Target, methionine--tRNA ligase (possibly a single domain of it): MPLPEINLEDFQKIDLRVGEILAVERLEGTNKLLVLQVNLGDEERTLVAGLAPYYSPEEMVGKKIIVLANLKPANIRGIKSQGMLLAADDGQGTVSFLTLNRDMPPGSKVR

Starting antibody Fv: VH: DVQLQESGPSLVKPSQTLSLTCSVTGDSIKYGGWSWIRKFPGNRLEYMGYVNRNERTSYNPSLKSRISITRDTSKNQYYLDLNSVTTEDTATYYCANQVKDYWGQGTLVTVSA VL: DIVLTQSPATLSVTPGNSVSLSCRASQSVFLNLHWYQQKSHESPRLLIKYANQLESGIPSRFSGSGSGTDFTLSINSVETEDFGMYFCQQRFTDNKTFGGGTKLEIK

Predicted structure:
Amino acid sequence: MPLPEINLEDFQKIDLRVGEILAVERLEGTNKLLVLQVNLGDEERTLVAGLAPYYSPEEMVGKKIIVLANLKPANIRGIKSQGMLLAADDGQGTVSFLTLNRDMPPGSKVR
Amino acid sequence: DVQLQESGPSLVKPSQTLSLTCSVTGDSIKYGGWSWIRKFPGNRLEYMGYVNRNERTSYNPSLKSRISITRDTSKNQYYLDLNSVTTEDTATYYCANQVKDYWGQGTLVTVSA
Amino acid sequence: DIVLTQSPATLSVTPGNSVSLSCRASQSVFLNLHWYQQKSHESPRLLIKYANQLESGIPSRFSGSGSGTDFTLSINSVETEDFGMYFCQQRFTDNKTFGGGTKLEIK
């Protein structure tokens, strides 16, 4: 079932920002979770993401990502995750996180 | 290049408010987190708190009842106020942005009768 | 609050020898552990960020390792300019606590 249409004002409630990955580590005791330290320009945040099957920590450091910054924090395996990295999923076992085709500073607003 | 410079009194009497200014040149304080950190005699560092955009603050819980960090983006300055000081507040005070690794050179404040 | 315990409190070394400094966190900070050097009358100087990333302009004789609760700063072949105070700091929580420091001094 397709999702219902939304108004532009509904989208404007969503705070999407450019983030820069500063550090990445696999979460011990899990097969899928990475712990990310992310620069959002005005603060650093911890995010937990299910990207371990698709990415090594080494290749992610320094990359720019798109972060949903006003998501209610989630407790994931005892860790406060302060937002959500956006990724595309083809439904066929490939996941790719969103980035920018031209570079932008951390904290840049996405609209 | 970016420069942070602390200014304010070098001597404050017990029970008074310690007030310091950090003047920033070469970058805007409008974004980022801007911190105060102090070094006690005996070489112990203490994180005091920060202010960031929208005047959001976070403070060391041990100081929370006495500390205020504010900013004035039109002057590109941010401030420390520490109320009800005692001799235990004698320290070198640094302003800093730790994400960008900017530090002031520090200012010694002595709390003494 | 996260307590960082640095050991030893003082480390005496002859220049040319190598040393390791320890920082232990009371709970996991993942990789969000940073090492600073502070010489007399100077501001702190970042050496290692995120446990193991060498800061630009810092000599390669400095290195960091560890994650979670146990961290090490290593100085390979200590030079005379390396004497001073060394601090770890965690920035995983908003109260970005420092360790108590290790004094590196000439033997």

The site spans strands and loops. Leu22, Ala23, Val35 and Ile79 offer nonpolar surface near the polar Gln37, while Glu25, Asp42, Glu43 and Glu44 supply negative charge, with Arg17 and Arg45 nearby. Antibody residues are marked VH or VL and numbered sequentially along each chain; unmarked residues belong to the target.

All structures and binding changes here are computed, and none has been checked by experiment. Each mutant is built on, and compared with, the best design so far, called the template.

## Mutant 1

What follows from changing VH Tyr31 to Ala, VH Tyr50 to Arg and VL Asn32 to Thr? Neither tyrosine has a steady target contact, while the asparagine packs against Gln37 and hydrogen-bonds to it.

Result: The mutant comes out ahead in the prediction and becomes the template. VL Thr32 keeps the packing without the hydrogen bond, VH Arg50 grazes Glu43, VH Ala31 stays out of contact, and VH Asn52 now rests against Asp42. Added positive charge may suit this acidic loop, but no single substitution can be credited.

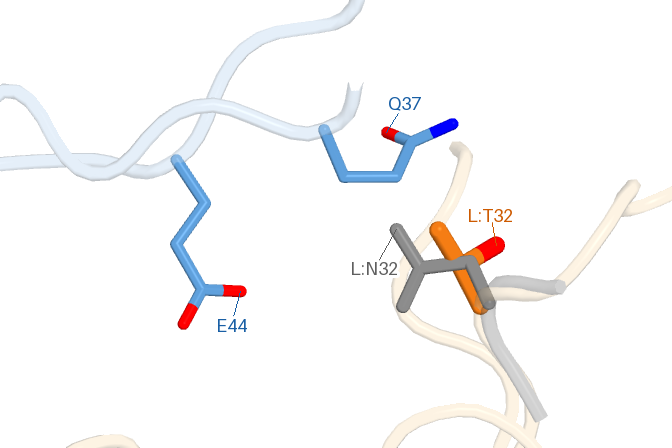
VL Asn32 to Thr near Gln37 and Glu44, with the old side chain gray, the new one orange and target residues blue. Throughout, dashed lines are the polar contacts of just the one model drawn; the text goes by what most predictions agree on, which may be fewer bonds.

## Mutant 2

How does the design respond to VH Arg53 to Tyr, VL Thr32 to Leu and VL Arg91 to Thr? These residues respectively lie against Asp42 near Arg17, pack against Gln37 and form a salt bridge with Glu44.

Result: Binding is predicted to be greatly impaired, and no reliable pose emerges. Removing two arginines that face acidic residues is a plausible cause, though the leucine may contribute.

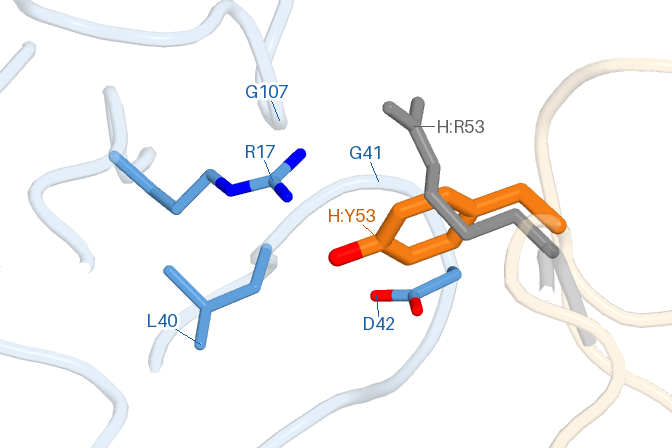
VH Arg53 to Tyr, overlaid on the earlier design's pose, with Arg17, Leu40, Gly41 and Asp42.

## Mutant 3

What does VL Asp94 to Glu do? The aspartate, in CDR-L3, has no steady target contact.

Result: Predicted binding is about the same, and the template stays. The longer side chain brings its negative charge near Glu43, apparently at little cost.

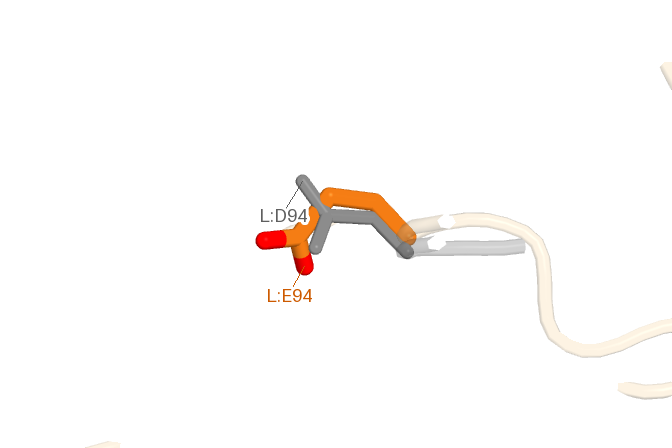
VL Asp94 to Glu, with no target residue close enough to draw.

## Mutant 4

What happens on changing VL Tyr50 to Phe? This CDR-L2 ring lies against Leu22, Ala23 and Gln37, and its hydroxyl hydrogen-bonds to Glu44.

Result: The mutant is expected to be a stronger binder and becomes the template. The ring keeps its packing, while the hydrogen bond disappears, as does a salt bridge from VH Arg56 to Asp42. The hydroxyl's bond may not have repaid the cost of stripping water from it.

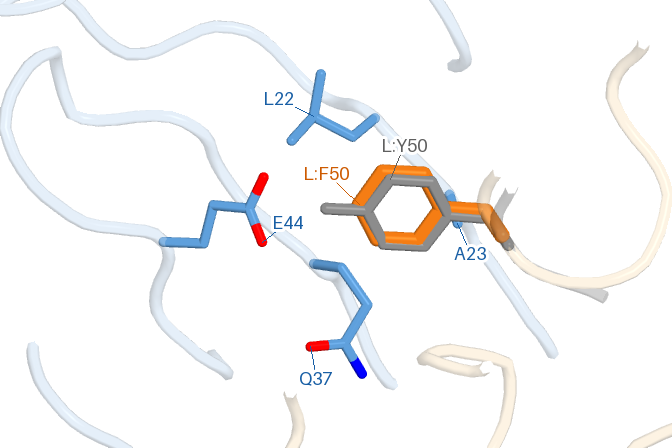
VL Tyr50 to Phe beside Leu22, Ala23, Gln37 and Glu44.

## Mutant 5

How does VL Gln53 to Arg fare? The glutamine hydrogen-bonds to the backbone of Leu22.

Result: It underperforms in silico and is dropped. Arginine keeps that bond, and VL Phe30 and VL Phe92 gain packing against Leu27 and Ile79 respectively, but VL Leu31 loses its backbone hydrogen bond to Glu25. That loss may outweigh the gains, especially as the new charge finds no acidic partner.

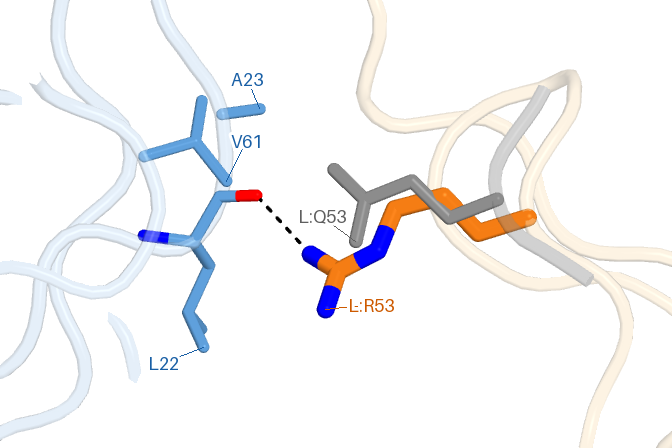
VL Gln53 to Arg near Leu22, Ala23 and Val61.

## Mutant 6

What is the effect of VL Lys96 to Tyr? This CDR-L3 lysine makes no steady contact with the target.

Result: The mutant falls far behind in the prediction. Tyrosine makes no steady contact either, yet the VH Arg50 salt bridge to Glu43, the VH Asn52 packing against Asp42 and the VL Leu31 backbone bond to Glu25 all vanish. The effect seems indirect, perhaps through altered loop support or lost positive charge.

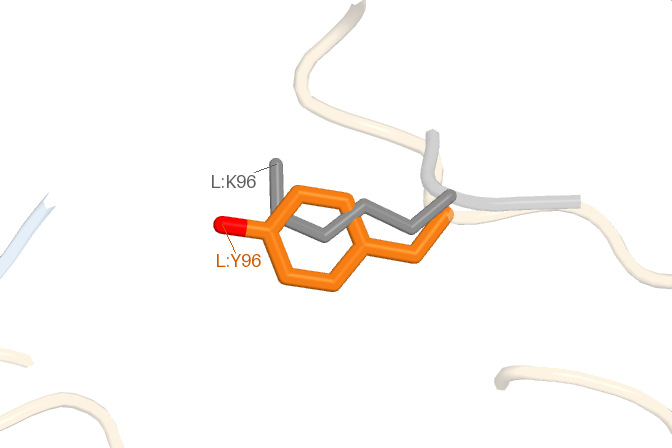
VL Lys96 to Tyr, with no target residue near enough to show.

## Mutant 7

What comes of combining VH Gly32 to Lys, VL Leu31 to His and VL Thr32 to Gln? The glycine skims Gly41 and Asp42, the leucine packs against Ala23 and Glu25 with a backbone bond to the latter, and the threonine meets Gln37.

Result: A far weaker binder is expected, and its position on the target is uncertain. Changing adjacent CDR-L1 residues may spoil the fit, but there are no dependable contacts to show why.

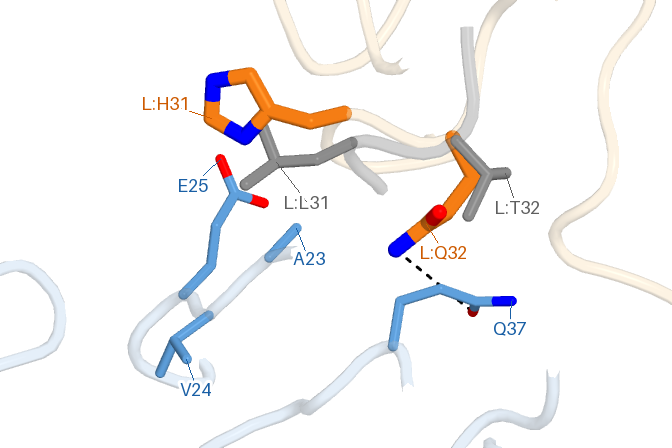
VL Leu31 to His and VL Thr32 to Gln, with Ala23, Val24, Glu25 and Gln37.

## Mutant 8

What about VH Gly32 to Ser, VL Gln53 to Phe and VL Arg91 to Thr? The original residues respectively brush Gly41 and Asp42, bond to the Leu22 backbone and pair with Glu44.

Result: This mutant underperforms badly in silico, without a trustworthy pose. Phenylalanine cannot form the side-chain hydrogen bond, nor threonine the salt bridge, so either loss could matter.

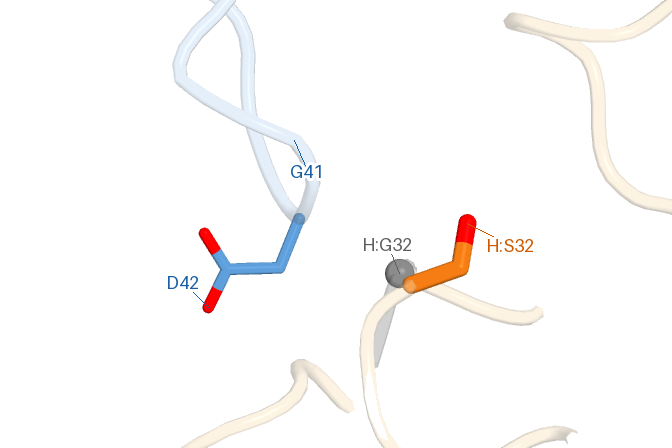
VH Gly32 to Ser, placed on the earlier design's pose beside Gly41 and Asp42.

## Mutant 9

Where do VH Arg53 to Leu, VH Val99 to Glu and VL Thr32 to Tyr lead? The arginine forms a salt bridge with Asp42, the valine rests against Glu44, and the threonine against Gln37.

Result: The combination is predicted to impair binding severely, and the model settles on no clear pose. Charge is a likely factor, since an arginine leaves the acidic patch and a glutamate arrives. The bulky tyrosine may also crowd Gln37.

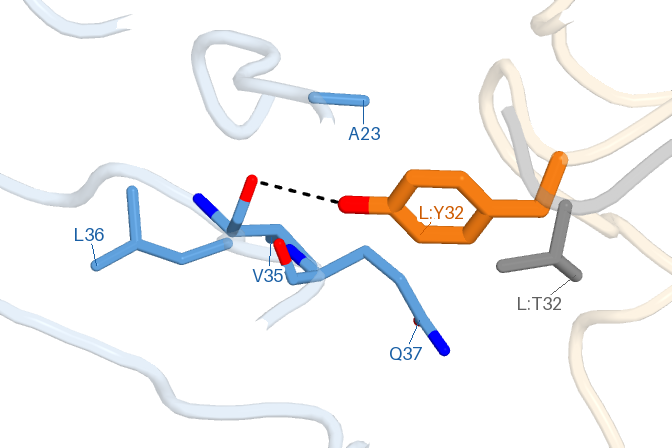
VL Thr32 to Tyr among Ala23, Val35, Leu36 and Gln37.

## Mutant 10

What if VH Ala31 to Tyr and VL Thr32 to Asn, both reversions, accompany VH Asn54 to Glu? Only the threonine has a steady contact, with Gln37.

Result: The mutant comes out behind in the prediction. VL Asn32 regains its hydrogen bond to Gln37, VH Tyr31 grazes Asp42, and VH Glu54 finds no steady partner. Extra negative charge may be unwelcome, but the contacts do not explain the decline.

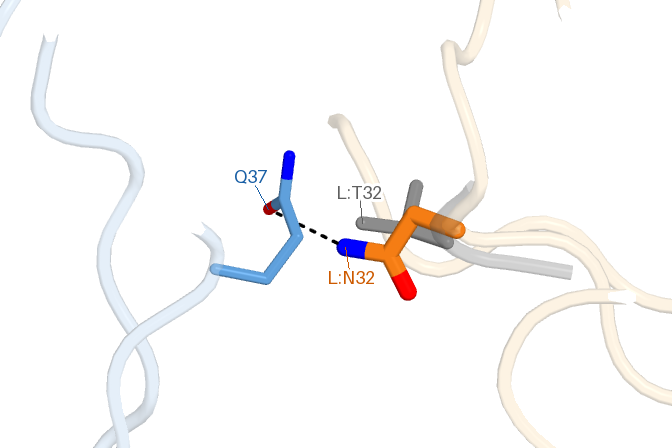
VL Thr32 to Asn beside Gln37.

## Mutant 11

How does VL Leu31 to Thr affect the interface? The leucine covers Ala23 and Glu25, and its backbone bonds to Glu25.

Result: Weaker binding is expected. Threonine only brushes those residues and the bond is lost, although VL Phe30 gains contact with Leu27. The shorter side chain probably leaves this surface underfilled.

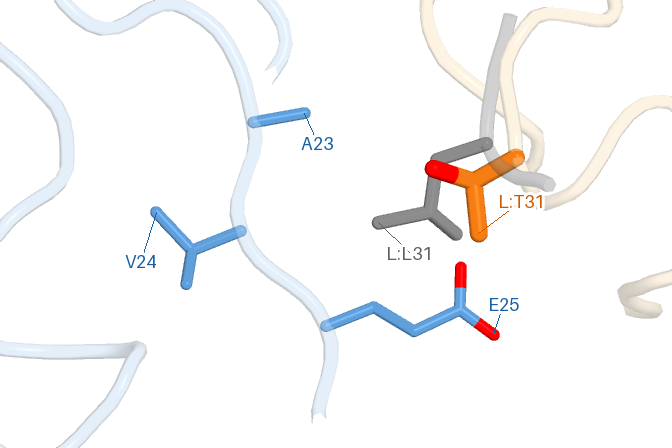
VL Leu31 to Thr beside Ala23, Val24 and Glu25.

## Mutant 12

What does VH Gly32 to Gln do? This CDR-H1 glycine makes only glancing contact with Gly41 and Asp42.

Result: The mutant outperforms the template in silico and replaces it. Glutamine's own contacts remain light, but VH Arg53 gains a hydrogen bond to the Leu40 backbone, while VH Asn52 loses one to the Asp42 backbone. The benefit may come from repositioning neighbors.

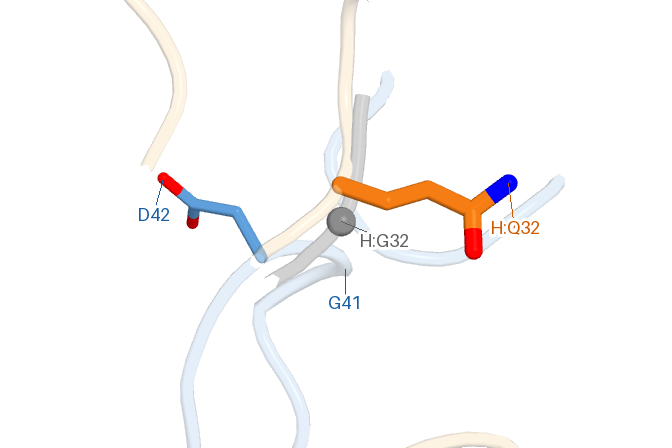
VH Gly32 to Gln near Gly41 and Asp42.

## Mutant 13

What happens with VL Arg91 to His? The CDR-L3 arginine forms a salt bridge with Glu44.

Result: The substitution is predicted to impair binding. Histidine scarcely reaches Glu44. Being shorter and mostly neutral, it is presumably a poor replacement in this ion pair.

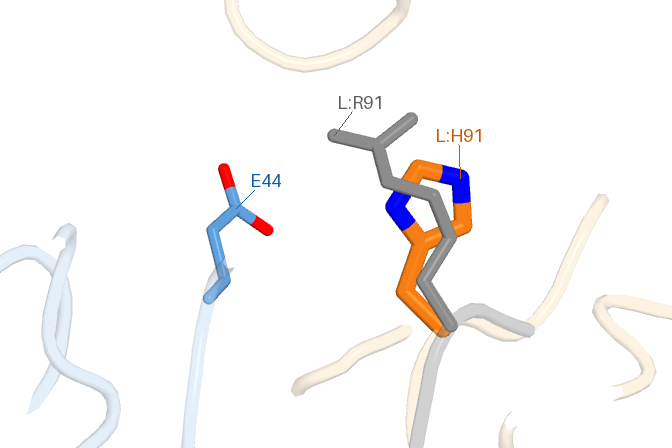
VL Arg91 to His opposite Glu44.

## Mutant 14

How does VL Leu31 to His fare alone? The leucine contacts Ala23 and Glu25, with a backbone bond to the latter.

Result: The prediction puts it behind the template. Histidine keeps its packing and backbone bond with Glu25 and adds a side-chain bond, but it leaves Ala23, and VL Ser67 loses its own bond to Glu25. Nonpolar coverage seems worth more than this exchange of hydrogen bonds.

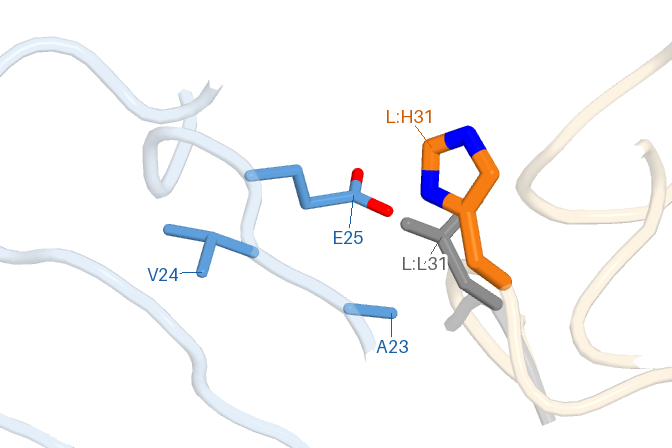
VL Leu31 to His with Ala23, Val24 and Glu25.

## Mutant 15

What follows from VL Phe30 to Leu? This CDR-L1 ring spans Glu25, Val35 and Ile79.

Result: Predicted binding is essentially unchanged, so the template stays. Leucine retains only Ile79. The VH Arg50 salt bridge and VL Leu31 contact with Ala23 also go, while VH Arg56 moves away from the like-charged Arg45. That relief might offset the losses, but the explanation is uncertain.

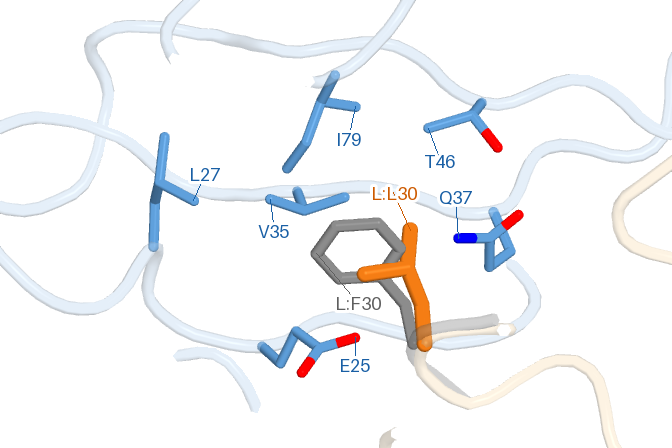
VL Phe30 to Leu near Glu25, Leu27, Val35, Gln37, Thr46 and Ile79.

## Mutant 16

What comes of VH Arg53 to Leu, VL Leu31 to Ile and VL Phe50 to Met? The arginine engages Asp42 and the Leu40 backbone, the leucine Ala23 and Glu25, and the ring Leu22, Ala23 and Gln37.

Result: The mutant is expected to bind far more weakly. VH Leu53 packs against Arg17 and Asp42 and bonds to Asp42 through its backbone, but the salt bridge and Leu40 bond are gone. VL Ile31 keeps only Ala23, while VL Met50 retains the ring's partners. VL Gln53 and VL Ser67 lose their hydrogen bonds. New bonds to Glu43, Gln37 and Thr46 apparently cannot compensate, and no single substitution can be blamed.

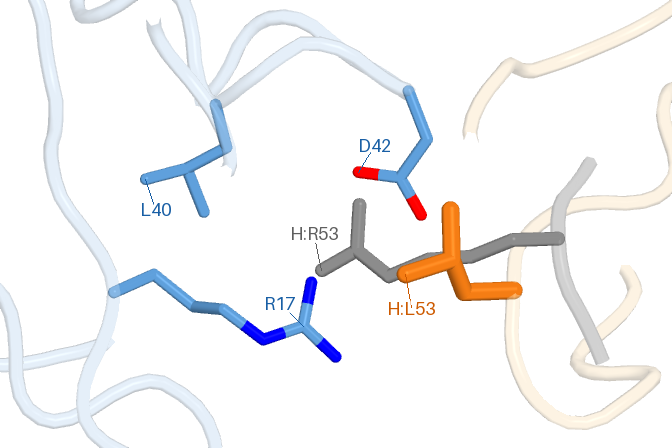
VH Arg53 to Leu near Arg17, Leu40 and Asp42.

## The best design

Mutant 12 is the best overall, far ahead of the start in the prediction and with a confidently modelled interface. It carries VH Tyr31 to Ala, VH Gly32 to Gln, VH Tyr50 to Arg, VL Asn32 to Thr and VL Tyr50 to Phe.

Final sequence: VH: DVQLQESGPSLVKPSQTLSLTCSVTGDSIKAQGWSWIRKFPGNRLEYMGRVNRNERTSYNPSLKSRISITRDTSKNQYYLDLNSVTTEDTATYYCANQVKDYWGQGTLVTVSA VL: DIVLTQSPATLSVTPGNSVSLSCRASQSVFLTLHWYQQKSHESPRLLIKFANQLESGIPSRFSGSGSGTDFTLSINSVETEDFGMYFCQQRFTDNKTFGGGTKLEIK

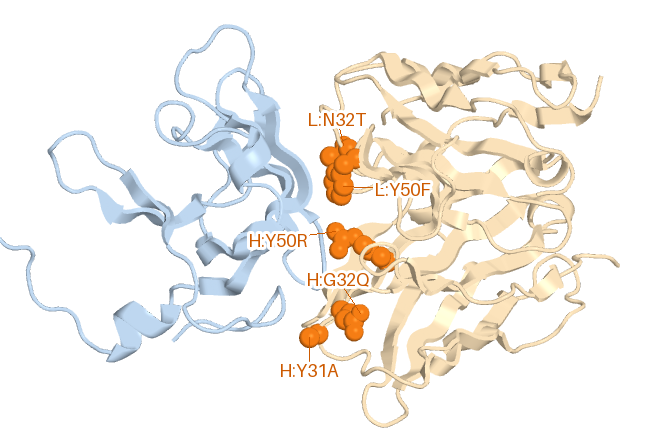
The final complex, target pale blue and binder pale orange, with side chains that differ from the start as orange spheres.

## What this target wants

The predictions favor arginines facing the acidic stretch: VH Arg53 at Asp42, VH Arg50 at Glu43 and VL Arg91 at Glu44, though only the last was tested alone. Beside them, glutamine is preferred to glycine at VH position 32.

On the strands, they favor nonpolar packing, with VL Phe50 over Leu22 and Ala23 and VL Leu31 across Ala23 and Glu25. The small VL Thr32 sits against Gln37, VL Gln53 and VL Ser67 supply hydrogen bonds, and VL position 30 accepts phenylalanine or leucine.

They argue against removing those arginines, placing threonine or histidine at VL position 31, or putting arginine at VL position 53. They also favor keeping VL Lys96, even though it makes no steady contact with the target.